# Substitutions in a minibinder against a mycobacterial Asp23/Gls24 protein

The target is an Asp23/Gls24 family envelope stress response protein from Mycobacterium.

Target sequence: MTDKGPGGEDEKFSRGSTVVHDRVAQRLAVQAALETEHVCPHSSGLDKITGKALPHAQLTVRGNRVRGDVKVAVQWPAPAVQVARNVQRNVVRALSGLAGFDVDDVDVTVAHVSRVSSRRVQ

Starting binder: MSELTKKALKLLEEMKEYLYKEIKEAAAEGINFGVDAEIDIGDDDDDEDFEIVQEITIGAPKMTPEEGFEKADEMFEEMAKKIEERQ

Predicted structure:
């Protein structure tokens, strides 16, 4: 039973360090996304698509390199392509400038929701 | 056709025209993009709601402008059918 415990310390430490870096990168990305114009801090009505609050980041750190994706919500008709570029720029700047990561690919998804209901026909 | 259905179809057309403009912008900038859209129809009570969600992704997967326009047409046609079937 001790073989896996002690024999894996270097690997566990390495994997533990990777998990900590993933969480740091994700928190920075969400913060940078929230600071971007048009990005909504909450996304009621989008739970069906994501099942999670937006902004949401899924980032992986390998060594000092970061990649992954960020999803944000905006109100329609915000300029989605411009917003996505601005989010990407802000996220890359935060990850590289504040945390010193080398950023590979960060995809940005911008989601709009619009609603029509019987109580608000107009 | 009900007033709710008319409003939903009009909104759908406006969102499709909006998406066309965004695809053109991404293409003009040479940006890799993807698009997706779907509709959620609330039918568990008498409060009929249509929620239309569309997504634009910058990065992967890559799609040509022609593929983007075709996908937009298909998605919005399917959503229009769902709105009309609600009636």
């Amino acid at each position: 039973m001790t073989d896996k415990g002690p024999g894996g310390e270097d690997e566990k430490f390495s994997r533990g360090s990777t998990v900590v870096h993933d969480r740091v990168a994700q928190r920075l990305a969400v913060q940078a996304a929230l600071e971007t114009e048009h990005v909504c801090p909450h996304s009621s009505g989008l739970d069906k698509i994501t099942g999670k609050a937006l902004p949401h980041a899924q980032l992986t750190v390998r060594g000092n390199r970061v990649r992954g994706d960020v999803k944000v919500a905006v109100q329609w008709p915000a300029p989605a392509v411009q917003v996505a570029r601005n989010v990407q720029r802000n996220v890359v700047r935060a990850l590289s400038g504040l945390a010193g990561f080398d950023v590979d690919d960060v995809d940005v998804t911008v989601a709009h929701v619009s609603r029509v209901s019987s109580r608000r026909v107009q | 056709m009900s007033e709710l259905t008319k409003k939903a179809l009009k909104l759908l057309e406006e969102m499709k025209e909006y998406l066309y403009k965004e695809i053109k912008e991404a293409a003009a900038e040479g940006i890799n993009f993807g698009v997706d859209a779907e509709i959620d129809i609330g039918d568990d009570d008498d409060d009929e709601d249509f929620e239309i969600v569309q997504e634009i992704t910058i990065g992967a997967p890559k799609m040509t402008p022609e593929e983007g326009f075709e996908k937009a047409d298909e998605m919005f046609e399917e959503m229009a059918k769902k709105i009309e079937e609600r009636q």

Nothing here is measured: all structures and effects on binding are a model's predictions.

## 1. What does A8->T + I56->L do?

The variant is predicted to bind worse than the starting design. In the binder's second strand, L56 keeps the backbone hydrogen bond to target V110 but loses isoleucine's contact with A80. Isoleucine branches next to the backbone, which suits strands and may matter here. Position 8, in the first helix, only grazes target V116 either way.

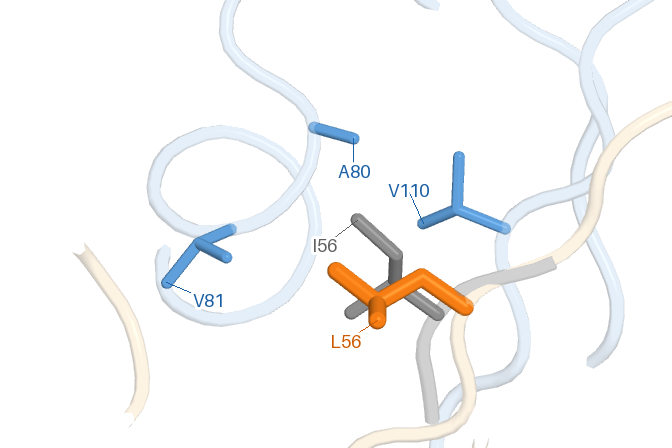
Binder I56->L near target A80, V81 and V110, with the old side chain gray, the new one orange and target residues blue. These views use one predicted model apiece and draw its polar contacts as dashes; only those that persist from model to model count as bonds in the text.

## 2. How does L4->V + D49->E fare?

Predicted affinity rises, and this becomes the best design so far. In the first helix, V4 keeps leucine's contacts with target V116 and S117 and adds S118. In the second strand, the longer E49 retains the negative charge, the salt bridge to target R115 and the contact with S117. Either substitution could account for the gain.

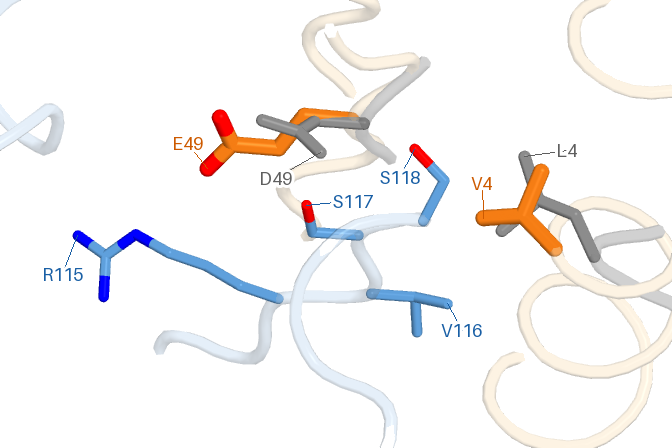
Binder L4->V + D49->E beside target R115, V116, S117 and S118.

## 3. What happens with A26->S + E51->F?

By the model, this variant is far less likely to bind than the best design so far. Beforehand, helix residue A26 rests against target V81, while strand residue E51 lies against target V113 and forms a salt bridge with R115. Serine adds polarity at a nonpolar contact, and phenylalanine cannot pair with a charge as glutamate does. Both explanations are tentative, because the variant cannot be placed reliably on the target.

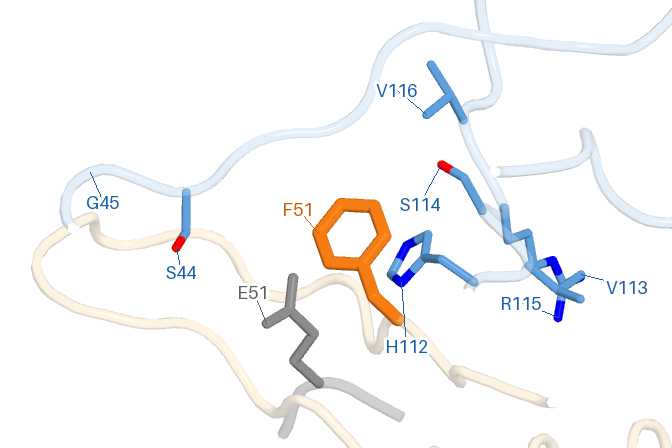
Binder E51->F with target S44, G45 and H112 through V116.

## 4. What is the effect of F50->L + Q54->T?

Predicted affinity falls sharply. Both positions lie in the binder's second strand, which pairs with a target strand through backbone hydrogen bonds. L50 loses the bond to target V116, and T54 bonds to V113 instead of H112. Binder V4 and L11 also lose contacts. The pairing appears to slip, suggesting that side chains matter even where the backbone makes the bonds.

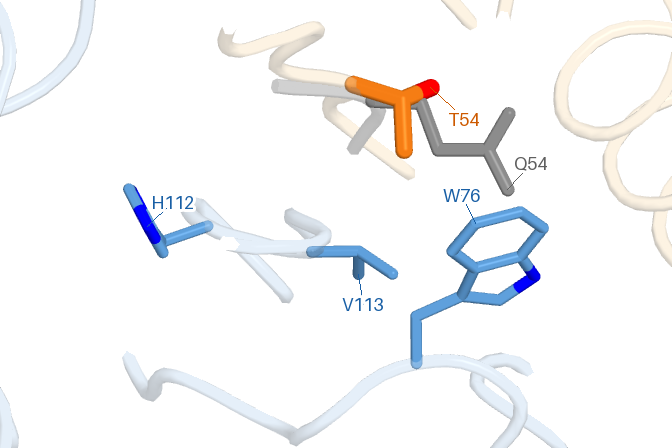
Binder Q54->T near target W76, H112 and V113.

## 5. What comes of M15->F + T57->D?

The pair is expected to hurt binding greatly. Helix residue M15 touches target W76 and S114, whereas F15 reaches only W76. Strand residue T57 sits against target T109 and hydrogen bonds to it, while D57 has no lasting partner. Aspartate is a poor strand former, which may contribute, but the binder also adopts a different pose, making the cause hard to locate.

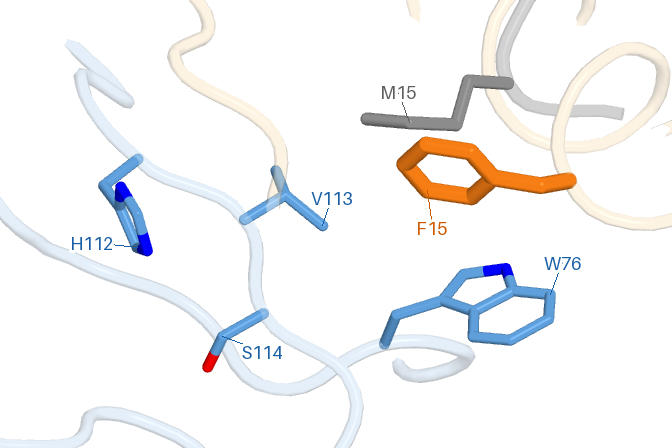
Binder M15->F among target W76, H112, V113 and S114.

## 6. Does F50->Y + V53->I help or hurt?

It is expected to hurt. In the binder's second strand, the backbone bond at position 50 moves from target V116 to S117. Position 53 leaves a nonpolar cluster of target L46, I49 and V113 for H112. Although both substitutions are chemically modest, together they seem to disturb the alignment of the strands.

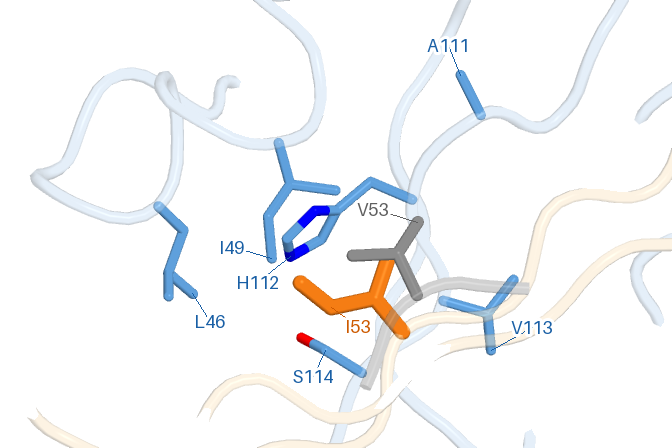
Binder V53->I with target L46, I49 and A111 through S114.

## 7. What about E14->L + D46->P + F50->W?

This variant is predicted to bind worse. Locally it gains contact: helix residue L14 sits more firmly on target W76, loop residue P46 brushes R120, and strand residue W50 lies against V116 and S118 while keeping its backbone bond. However, binder V4 loses target V116 and S117, and binder L11 loses S114. The bulky tryptophan may be taking space that the helix needs.

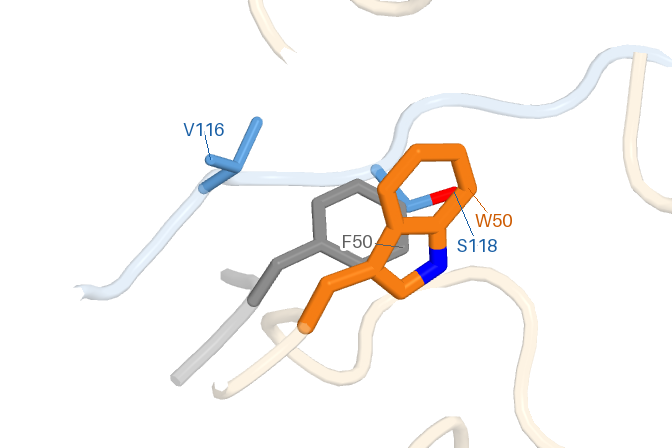
Binder F50->W beside target V116 and S118.

## 8. How does the design respond to Y18->A + T57->V?

Predicted affinity falls steeply. From the first helix, Y18 contacts target W76, P77 and H112 and hydrogen bonds to the backbone of A78 and A80. Alanine retains only the W76 contact. In the strand, V57 still touches target T109 but lacks the hydroxyl to bond with it. Both substitutions remove hydrogen bonds, so either or both could explain the loss.

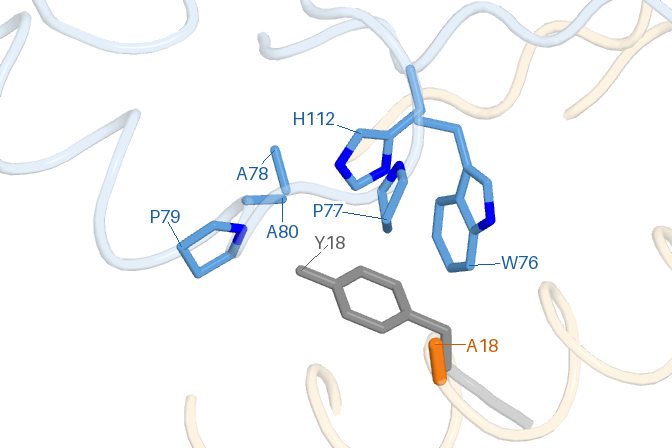
Binder Y18->A with target W76 through A80 and H112.

## 9. What does D47->N + P61->K change?

The variant is more likely to bind, by the model, and both substitutions carry forward. At the start of the second strand, D47 gives up a salt bridge with target R119, and N47 only skims S118 and R119. Loop position 61 has no stable target contact before or after. Binder E51 also comes against the target's own D47, a like charge. These contacts do not explain the gain.

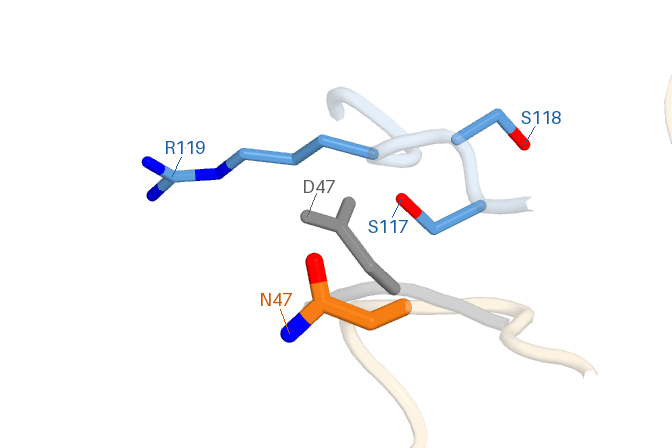
Binder D47->N near target S117, S118 and R119.

## 10. Where does E29->S + G59->T lead?

The design is predicted to bind far worse. Serine cannot replace the salt bridge between helix residue E29 and target R85. In the loop after the second strand, G59 lightly touches target D107, and threonine there adds bulk and restricts the backbone. Either could be costly, but the model finds no dependable placement in which to check the new contacts.

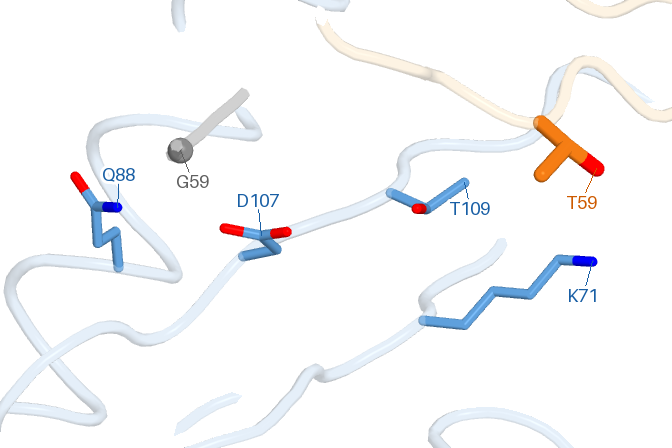
Binder G59->T, overlaid on the earlier design's pose, with target K71, Q88, D107 and T109.

## 11. What follows from E14->T + E55->Q?

Predicted affinity is about unchanged, and neither substitution is kept. Helix position 14 grazes target W76 with either side chain. In the strand, neutral Q55 loses the salt bridge to target K71 but still lies against T109 and A111. That charge pair thus seems dispensable here, though the departure of binder E51 from the like charge of target D47 could mask a cost.

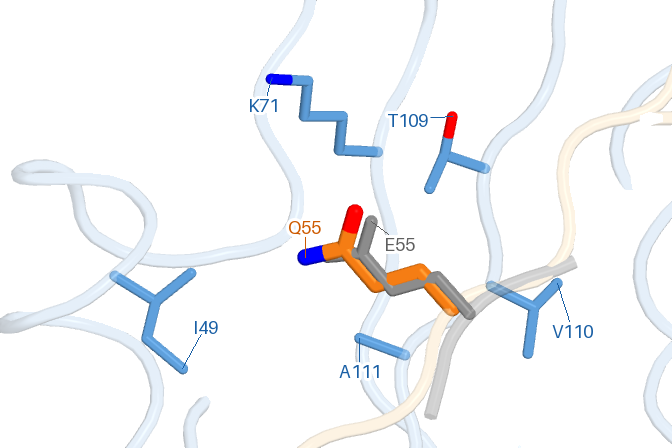
Binder E55->Q among target I49, K71 and T109 through A111.

## 12. How does I31->L + I58->L compare?

It is predicted to bind about as well as the best design so far, which stays in place. Loop residue L31 still leans on target R85. Strand residue L58 loses its own contact with R85 but keeps target A84 and the backbone bond to V108. These positions appear to accept a differently shaped nonpolar side chain of equal size.

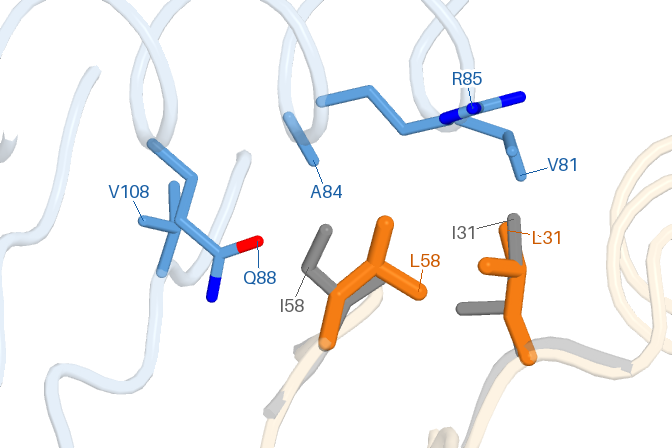
Binder I31->L + I58->L with target V81, A84, R85, Q88 and V108.

## 13. What happens with E51->S + I58->V?

By the model, binding becomes much less likely. Both positions are in the second strand. Short, neutral S51 loses every steady target contact, including V113 and the salt bridge to R115, and binder L11 and M15 lose contacts too. V58 keeps the same partners as the tolerated L58, which points toward position 51, although valine's smaller size may also count.

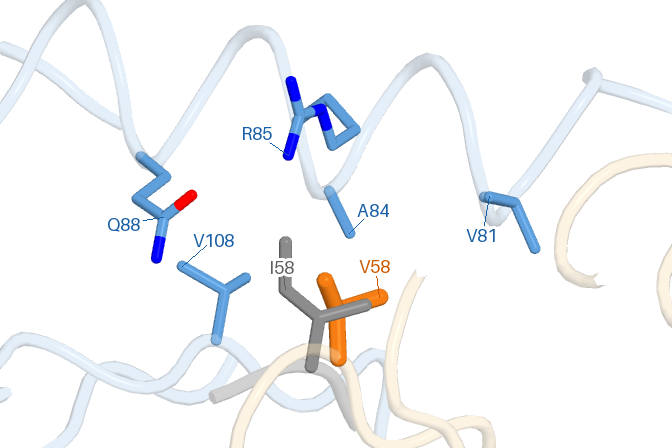
Binder I58->V near target V81, A84, R85, Q88 and V108.

## 14. What is the effect of E38->S + E48->V + I56->L?

Predicted affinity falls a long way. Position 38, in the first strand, has no persistent target contact in either form. In the second strand, V48 loses the backbone bond to target S118, while L56 keeps its contacts with V81 and V110. Binder E51 also loses its salt bridge to target R115. The pairing may be fraying near position 48, though I56->L remains a suspect.

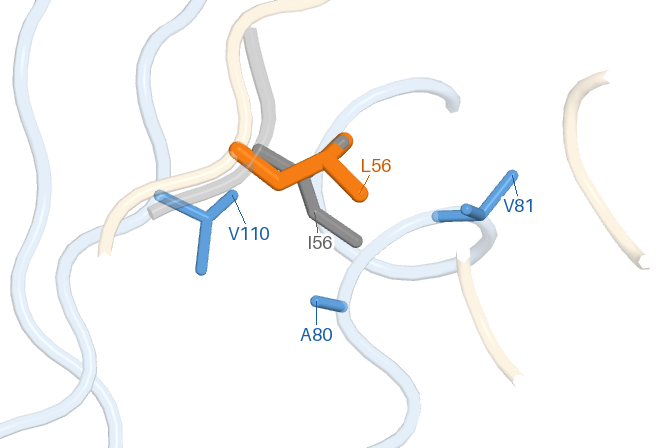
Binder I56->L beside target A80, V81 and V110.

## 15. Does E25->M + I56->Y help or hurt?

It is expected to hurt considerably. Helix position 25 loses its contact with target V81. Strand residue Y56 touches both target A80 and V81 and keeps the backbone bond to V110, but binder E51 no longer rests against target R115. The large ring may push neighboring parts of the interface apart, though the methionine's share is unknown.

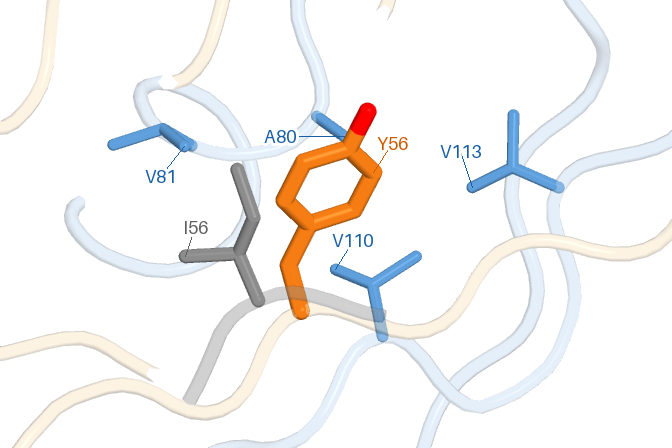
Binder I56->Y with target A80, V81, V110 and V113.

## 16. How does L11->K + A60->E fare?

The variant is predicted to bind much worse. Helix residue L11 lies against target S114 and V116, whereas K11 puts a positive charge near target R115, probably causing repulsion. Loop residue E60 loses the backbone hydrogen bond to target D107, an acidic residue that may repel glutamate. The binder shifts, and its E48 loses the backbone bond to target S118.

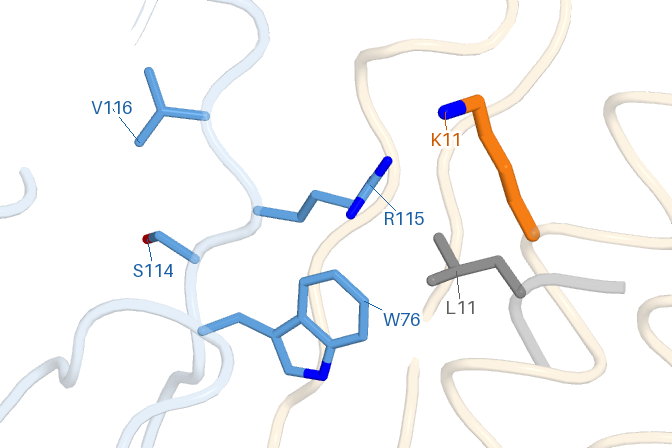
Binder L11->K among target W76, S114, R115 and V116.

## 17. What comes of E25->I + N47->Y + K62->G?

Predicted affinity rises, and all three substitutions enter the best design so far. Strand residue Y47 lies against target S118 and R119, which asparagine only skims, and nearby binder D44 gains a backbone hydrogen bond to target R120. Helix residue I25 meets target V81 with a fully nonpolar side chain. Loop position 62 still has no steady partner. Better packing at 25 and 47 is a plausible cause, but no substitution is tested alone.

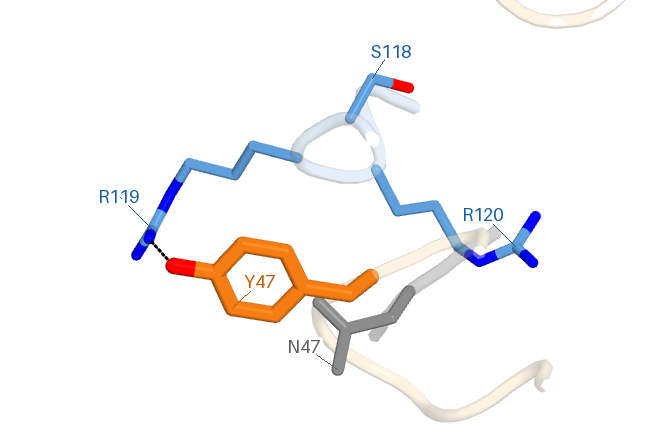
Binder N47->Y beside target S118, R119 and R120.

## 18. What does K7->E + I56->L do?

It makes the design far less likely to bind, by the model. In the helix, K7 rests on target V116, a contact that the shorter, acidic E7 loses. Strand residue L56 keeps target A80 and the V110 backbone bond and adds V81. The contacts implicate position 7, yet every variant carrying I56->L is predicted to bind worse, always alongside other substitutions.

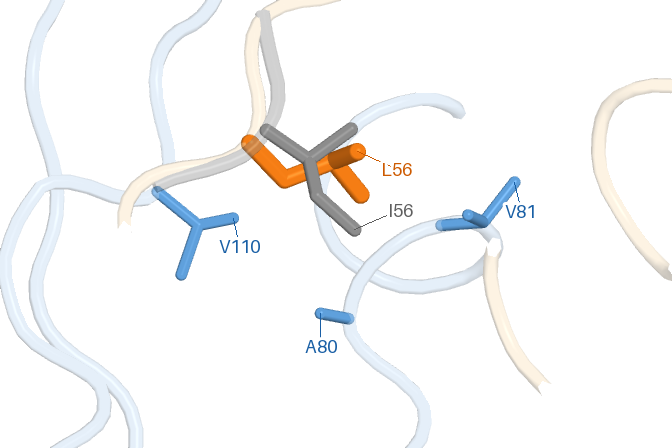
Binder I56->L with target A80, V81 and V110.

## 19. What about E14->K + A60->S?

Predicted affinity stays about level, so the pair is not adopted. Helix residue K14 touches target W76 more lightly than glutamate does. Loop residue S60 keeps the contact with target D105 and the backbone bond to D107, and adds a side-chain hydrogen bond to D107. The two effects may cancel, or both may be small.

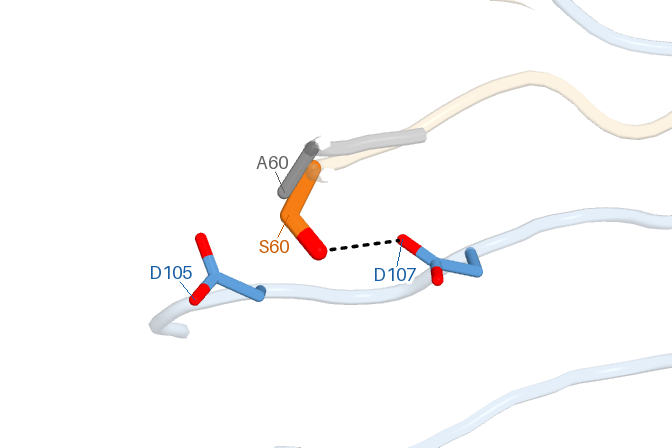
Binder A60->S near target D105 and D107.

## Which design is best overall?

The best design combines L4->V + E25->I + D47->Y + D49->E + P61->K + K62->G, with position 47 changing by way of asparagine. It is predicted to bind far better than the start, and the model is confident in its interface.

Final binder: MSEVTKKALKLLEEMKEYLYKEIKIAAAEGINFGVDAEIDIGDDDDYEEFEIVQEITIGAKGMTPEEGFEKADEMFEEMAKKIEERQ

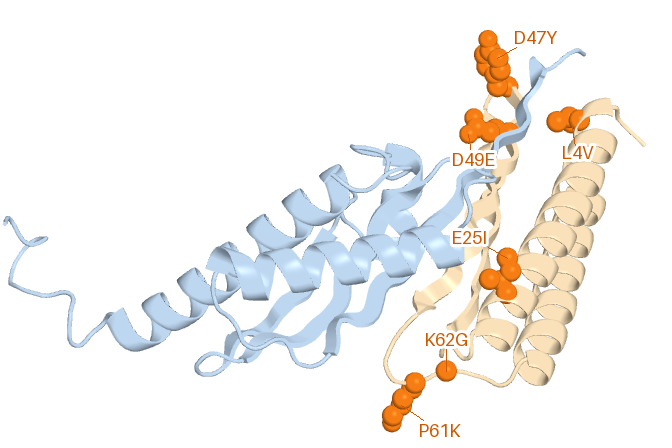
The whole final complex, with the target pale blue, the binder pale orange and side chains that differ from the start as orange spheres.

## What does this target want from a binder?

The predictions favor a binder strand whose even positions from 48 to 58 make backbone hydrogen bonds along target S118 to V108. They favor keeping F50, V53, Q54 and I56, a glutamate at 51 and an acid at 49 for target R115, threonine at 57 for T109, and isoleucine or leucine at 58 for A84. Tyrosine at 47 suits target S118 and R119, and small residues at 59 and 60 fit beside D107.

On the binder's helix, they favor aliphatic surface at 4, 7 and 11 against target V116, methionine at 15 against W76, and tyrosine at 18 bonding to the backbone of A78 and A80. Around target V81, the best design places E22, never varied, and the nonpolar I25 and A26, while its E29 pairs with target R85. Binder positions 14, 31 and 55 appear more forgiving.

The predictions argue against shifting the strand pairing, adding bulk at 50 or 56, removing the hydroxyls at 18 and 57 or the acids at 29 and 51, and putting a positive charge at 11 or a negative one at 60. Since substitutions always come in combination here, each preference is an inference.